A nanobody against a CobW domain protein

A lysine on one of the target's strands marks this site, surrounded by backbone groups and acidic side chains from the binder's third loop. The target is a cobalamin synthesis CobW domain protein from Actinomycetes, possibly a single domain of it, and the binder is a nanobody. All structures and binding outcomes here came from computational prediction, not measurement.

Target: MHTGQAEQGGQGGHVHADSVTVRAAGPVDAAALVDLLEDPPPSAYRIKGVVAVDAGRGARPYVVNVVGRQVHIATGPEGVEPGLVAIGTSLDKAAVRARLEGALRPARGRSTRDGVRRLVQHKRLSV

Starting nanobody: EVQLVESGGGLVQPGGSLRLSCAASGRTFSINSVGWFRQAPGQEREFVALILWSSGRTDYSDSAKGRFTISRDNAKNTVYLQMNSLKPEDTGVYFCAADKLDLDAFSYWGQGTQVTVSS

Backbone model:
Amino acid sequence: MHTGQAEQGGQGGHVHADSVTVRAAGPVDAAALVDLLEDPPPSAYRIKGVVAVDAGRGARPYVVNVVGRQVHIATGPEGVEPGLVAIGTSLDKAAVRARLEGALRPARGRSTRDGVRRLVQHKRLSV
Amino acid sequence: EVQLVESGGGLVQPGGSLRLSCAASGRTFSINSVGWFRQAPGQEREFVALILWSSGRTDYSDSAKGRFTISRDNAKNTVYLQMNSLKPEDTGVYFCAADKLDLDAFSYWGQGTQVTVSS
């Protein structure tokens, strides 16, 4: 019998990964998103999710994947719950959550030209 | 609703090679990525390699880079881990896992296949 919940991957030798999830409330700032993807938390071997960004033609969903230090961005499907998941071993959950929350900062209108350029370049390089 | 079955494990001498298979079945169209993980007794599970299902992009842990290659066969819905130059420290149970485009970590896990590297 037990009533405490061990977080995935938090209590000794496990098959499961440790993770932190943050939902997006709406379209996010491209630069904030890309800042995270280019400099992910060191203990996270994976970040994934679907996030809406307005790159100039209205908000559109993007699938993001960070594997190790490689950033992969593609046009995403509609109807997926927006947000990010960081996956790793022995994550500092509070610190990782703060990083994800910063990346998912709601946009105050269109993203900056520089942020959009960086996002689009990652998408082009993710062929 | 996705099932994963690993195979190809076994006993091999140091310097040898093995190829692990991860056969996926069920709603495989929903898979976003497949990864390989390993766990030695008394150790935490360790990431080994990942492949993005649709694009085929791959990445590896530092210990795997240069020796292991993850790949997939679209016709067979199967992901492979080619392991070369095996060392005793590669010994462990190897699991494949798959995730979806959702806010959960890896949702599907195989039962694992044992790899033992020793003389």

Numbering runs sequentially along each chain, without an antibody scheme. In the starting model, CDR3 gripped that lysine, K48, while CDR2 covered target N65, V67, Q70 and H72. Each variant was built on, and compared with, the best design so far, called the working design.

When R57P+K100L was made, the binder was predicted to bind better. In CDR2, R57 had hydrogen-bonded to target Q70 and the L125 backbone; proline kept only the contact with H72. In CDR3, L100 held target K48 through its backbone, as K100 had. Proline may have stiffened its loop, and shedding positive charge may have suited the basic site, but neither effect was isolated. Both substitutions were carried forward.

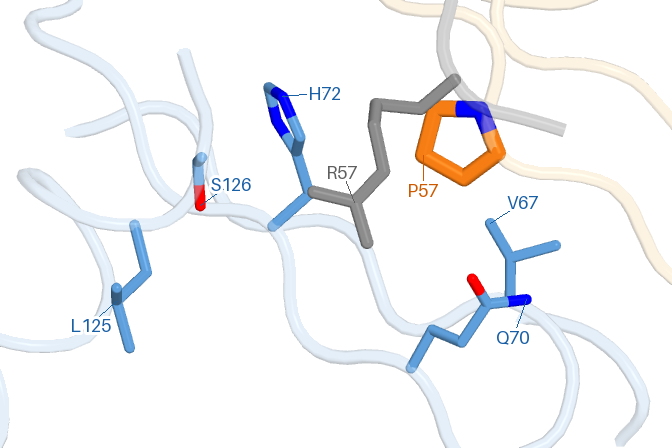
R57P near target V67, Q70, H72 and L125, with the old side chain gray, the new one orange and target residues blue. Dashes in these pictures mark polar contacts in a single prediction; the description keeps to bonds found in a majority of the models.

The mutant S33G+L101F showed enhanced predicted binding. Glycine in CDR1 gave up the serine's hydrogen bond to target R46. In CDR3, L101 had lain against target V63 and P77, and phenylalanine settled on V63. An aromatic ring plausibly suits that nonpolar patch, though the contacts alone did not explain the gain. This became the working design.

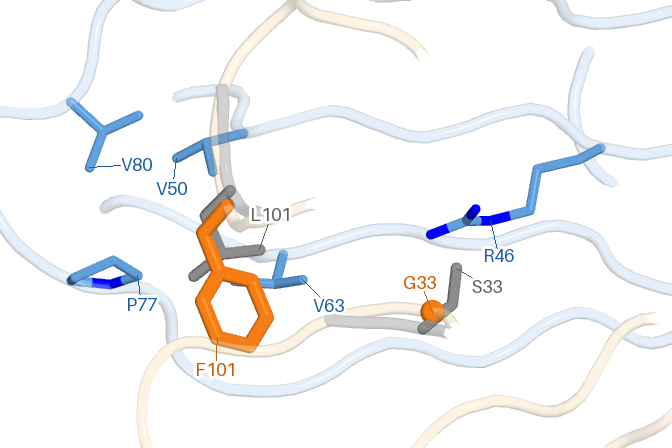
S33G and L101F with target R46, V50, V63 and P77.

There was reason to expect that N32F+P57G+F101L would make binding much weaker. In CDR1, F32 traded the asparagine's hydrogen bond to target N65 for packing against V63 and N65. G57 lost the proline's contact with target V67, while L101 spread over V50, V63, P77 and V80. The binder shifted, and its S55 let go of target H72. The variant was dropped.

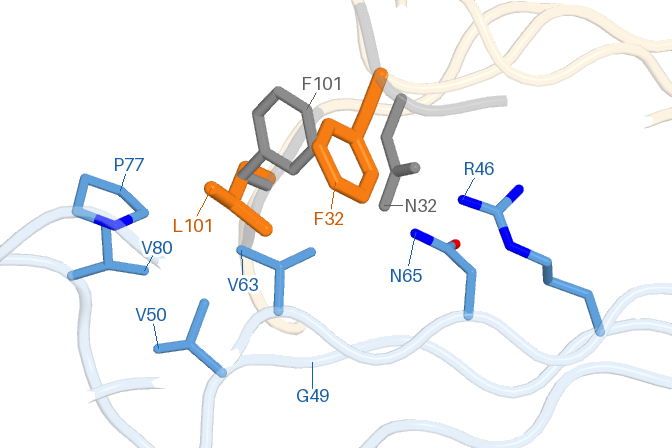
N32F and F101L with target V50, V63, N65 and P77.

Introducing P57G+F101L alone gave looser predicted binding and was also set aside. Glycine only grazed target V67 and H72, leucine touched V63 and P77, and the binder's T58 lost its backbone hydrogen bond to Q70, perhaps because CDR2 had become more flexible. The drop was smaller than with N32F included, which suggests that phenylalanine at 32 had carried a cost of its own.

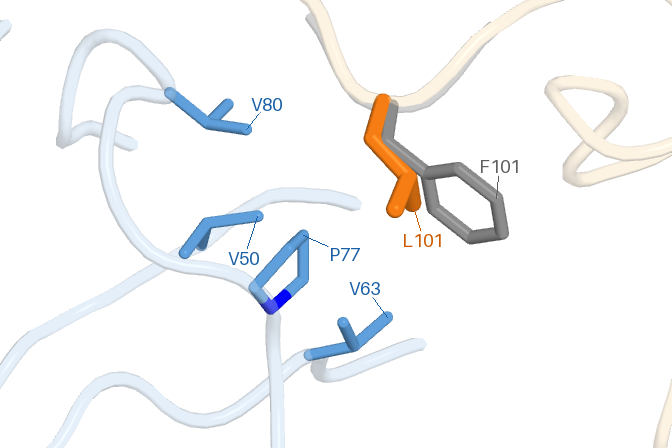
F101L beside target V50, V63, P77 and V80.

N32D+L100E made computed binding weaker. D32 kept the hydrogen bond to target N65 and added a salt bridge to R46, and E100 retained the backbone bond to K48. However, binder L52 and S55 lost interactions with target H72. Extra negative charge evidently did not guarantee a gain beside these basic residues, and neither substitution was kept.

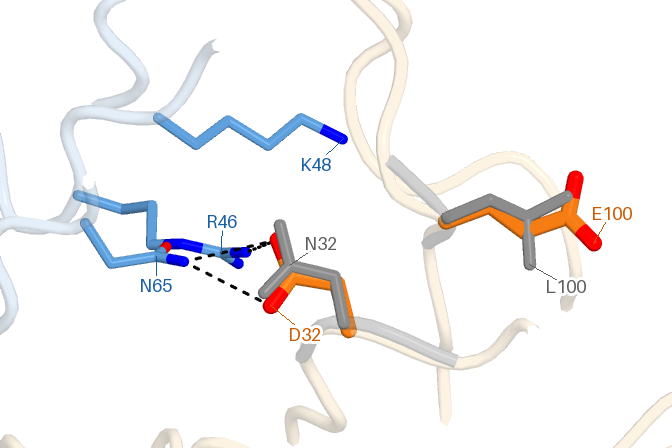
N32D and L100E with target R46, K48 and N65.

With P57V+T58Y made, the binder was expected to bind about equally well. Valine covered target V67, as proline had, and also reached Q70. Position 58 bonded to Q70 through its backbone, which tyrosine could do as well as threonine. Binder S55 lost its hydrogen bond to target H72. A compact nonpolar residue seemed adequate at 57, and the working design stood.

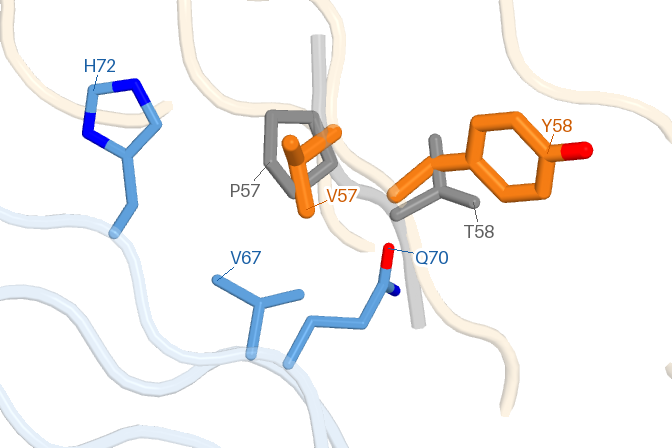
P57V and T58Y beside target V67, Q70 and H72.

For the mutant L52H+D59H, predicted binding was diminished. In CDR2, histidine at 52 gained a hydrogen bond to target N65 but lost the leucine's contact with V67. H59 kept the aspartate's contacts with target V67 and G68 and added Y45. A polar ring at 52 may have been a poor cover for the valine, although either histidine could have been responsible. Both were discarded.

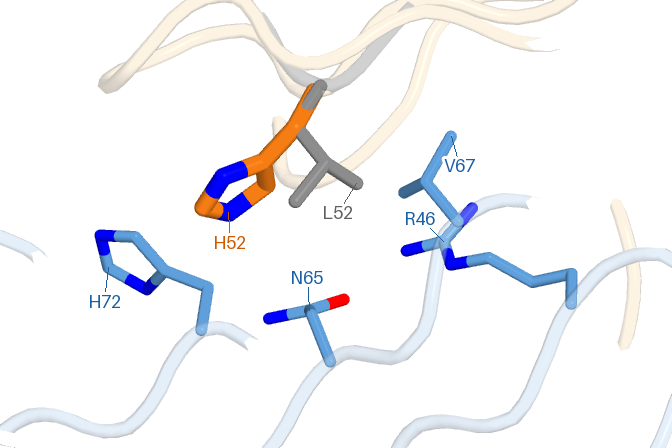
L52H among target R46, N65, V67 and H72.

There were grounds to expect that L50M+S55G+D59Y, all in CDR2, would make binding stronger. Methionine kept the leucine's contacts with target R46 and V67 and extended to Y45. Tyrosine at 59 left V67 for Y45 while staying against G68. Glycine gave up the serine's hold on target H72, but binder P57 now lay against Q70 and H72. Fuller burial of the target's tyrosine is a reasonable explanation, though the credit was shared. All three entered the working design.

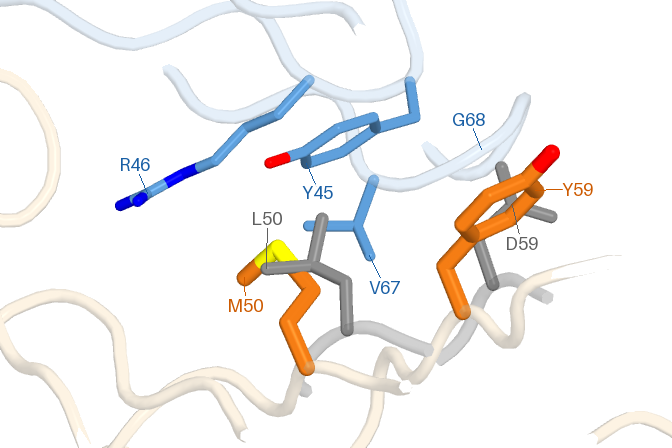
L50M and D59Y with target Y45, R46, V67 and G68.

Introducing M50K+L52V+D99L gave far looser predicted binding, with no reliable placement of the binder. M50 and L52 had covered target V67 and its neighbours, and D99 in CDR3 had formed salt bridges with R46 and K48. Removing that acid while putting a lysine near R46 probably upset the charge balance. The working design stayed.

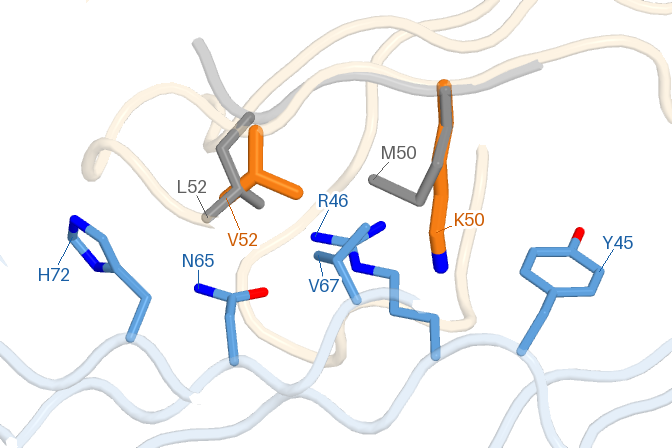
M50K and L52V laid onto the earlier design's pose, near target Y45, R46, V67 and H72.

A105L+F106S, in CDR3, made modelled binding much weaker and was not kept. Alanine had rested on target I87, whereas leucine met S19 in a shifted pose. F106 had only brushed target Y45 and R46, and serine made no lasting contact. Binder M50, T58 and L103 all lost interactions. Leucine may have been too large, or the phenylalanine may have been supporting the loop's shape.

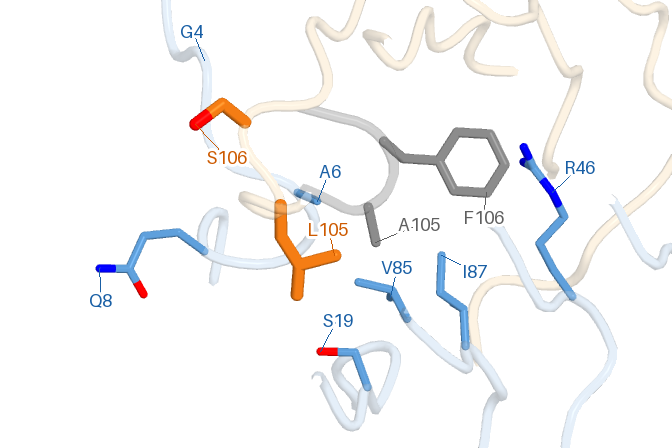
A105L and F106S with target S19, R46, V85 and I87.

When N32W+D102L was made, the binder was predicted to bind far worse, and no dependable pose emerged. N32 had hydrogen-bonded to target N65, and D102 in CDR3 had held K48 by both backbone and side chain. Leucine cannot form that salt bridge, and tryptophan may have crowded position 32, as phenylalanine perhaps had. Neither was carried forward.

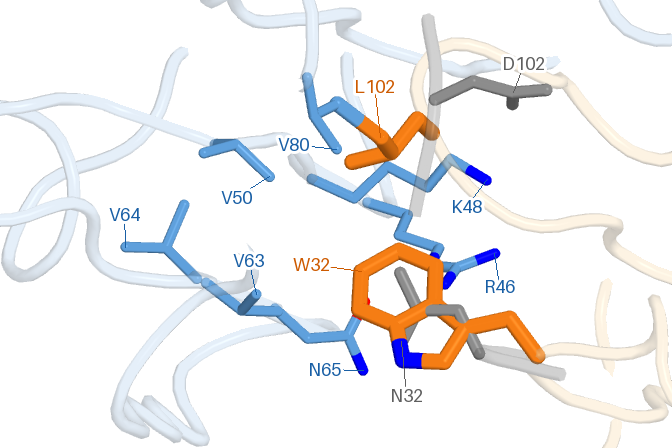
N32W and D102L with target R46, K48, V63 and N65.

The mutant Y59D+F101L, restoring two starting residues, had diminished predicted binding. D59 touched target V67 and hydrogen-bonded to the G68 backbone, but both it and binder M50 lost Y45. L101 added target V50 to the phenylalanine's V63 and P77. The result fitted a preference for aromatic rings at these positions without saying which mattered more, and both rings stayed.

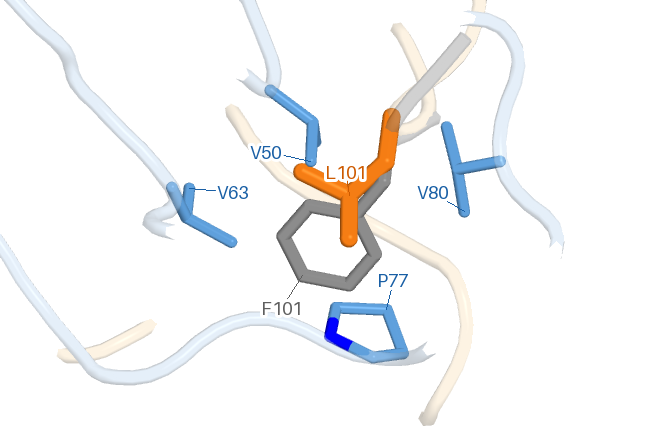
F101L against target V50, V63, P77 and V80.

There was reason to expect that M50W+P57H would make binding far weaker. Tryptophan kept target R46 and V67 but lost Y45. Histidine hydrogen-bonded to the target's V71 backbone yet left V67, as did binder L52. The pose shifted, suggesting that CDR2 could not accommodate both larger side chains, and the variant was set aside.

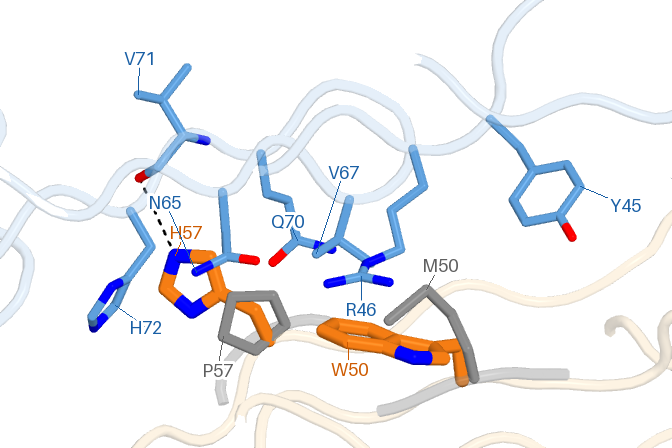
M50W and P57H with target Y45, V67, V71 and H72.

Introducing N32P+T58D+F106P gave much looser computed binding and no trustworthy pose, so the working design remained. N32 had bonded to target N65, the T58 backbone had bonded to Q70, and F106 had been marginal to the interface. Proline cannot supply the asparagine's side-chain bond, and the new prolines may have distorted CDR1 and CDR3.

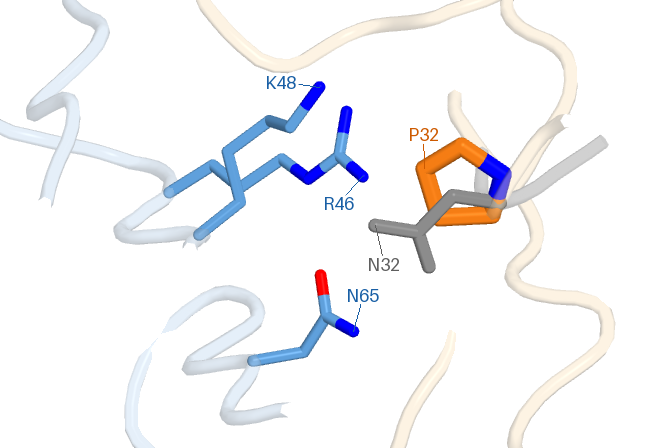
N32P laid onto the earlier design's pose, near target R46, K48 and N65.

D102Y+L103R made predicted binding far weaker, leaving the binder's position uncertain. D102 had paired with target K48, and neighbouring L103 had nestled among T21, E81, G83, L84 and V85. Losing the salt bridge and putting a charge into that largely uncharged patch could each have hurt. Both substitutions were dropped.

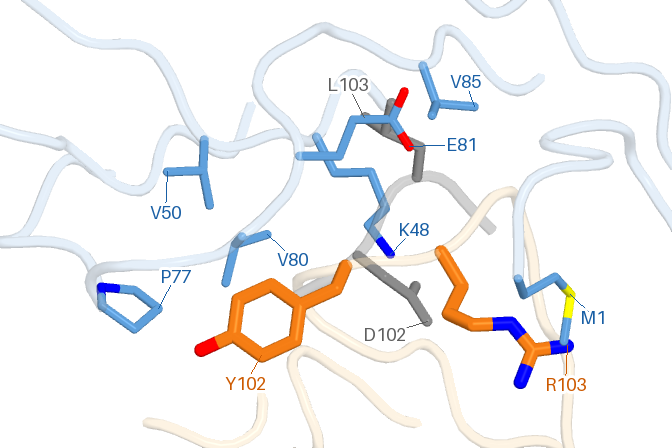
D102Y and L103R laid onto the earlier design's pose, near target K48, E81 and V85.

The best design overall therefore carried S33G+L50M+S55G+R57P+D59Y+K100L+L101F. It was predicted to bind far better than the start, with a confidently modelled interface.

Final nanobody: EVQLVESGGGLVQPGGSLRLSCAASGRTFSINGVGWFRQAPGQEREFVAMILWSGGPTYYSDSAKGRFTISRDNAKNTVYLQMNSLKPEDTGVYFCAADLFDLDAFSYWGQGTQVTVSS

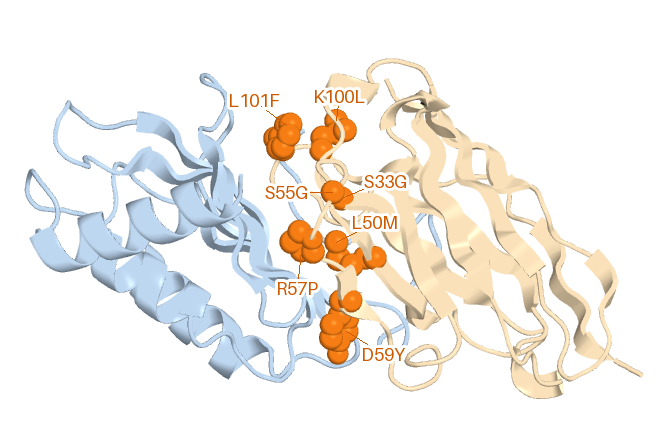
The whole final complex, with the target pale blue, the binder pale orange and side chains that differ from the start as orange spheres.

For this target, the predictions favored a CDR3 with acids at 99, facing target R46 and K48, and at 102, facing K48, which the backbone at 100, 102 and 104 also held. Around that anchor they favored phenylalanine at 101 against target V63 and P77, leucine at 103 by V85, and a small residue at 105 against I87, with F106 retained. In CDR2 they favored methionine at 50 and tyrosine at 59 on target Y45, with leucine at 52 and proline or valine at 57 over V67. In CDR1, they favored asparagine at 32, bonded to target N65.

The predictions argued against removing the anchoring acids, putting large rings at 32, 50 or 57, and placing positive charge at 50 or 103, although most of these changes were tested only in combination. A new hydrogen bond or salt bridge did not by itself signal better predicted binding; the favored designs kept the grip on K48 and covered the nonpolar surfaces beside it.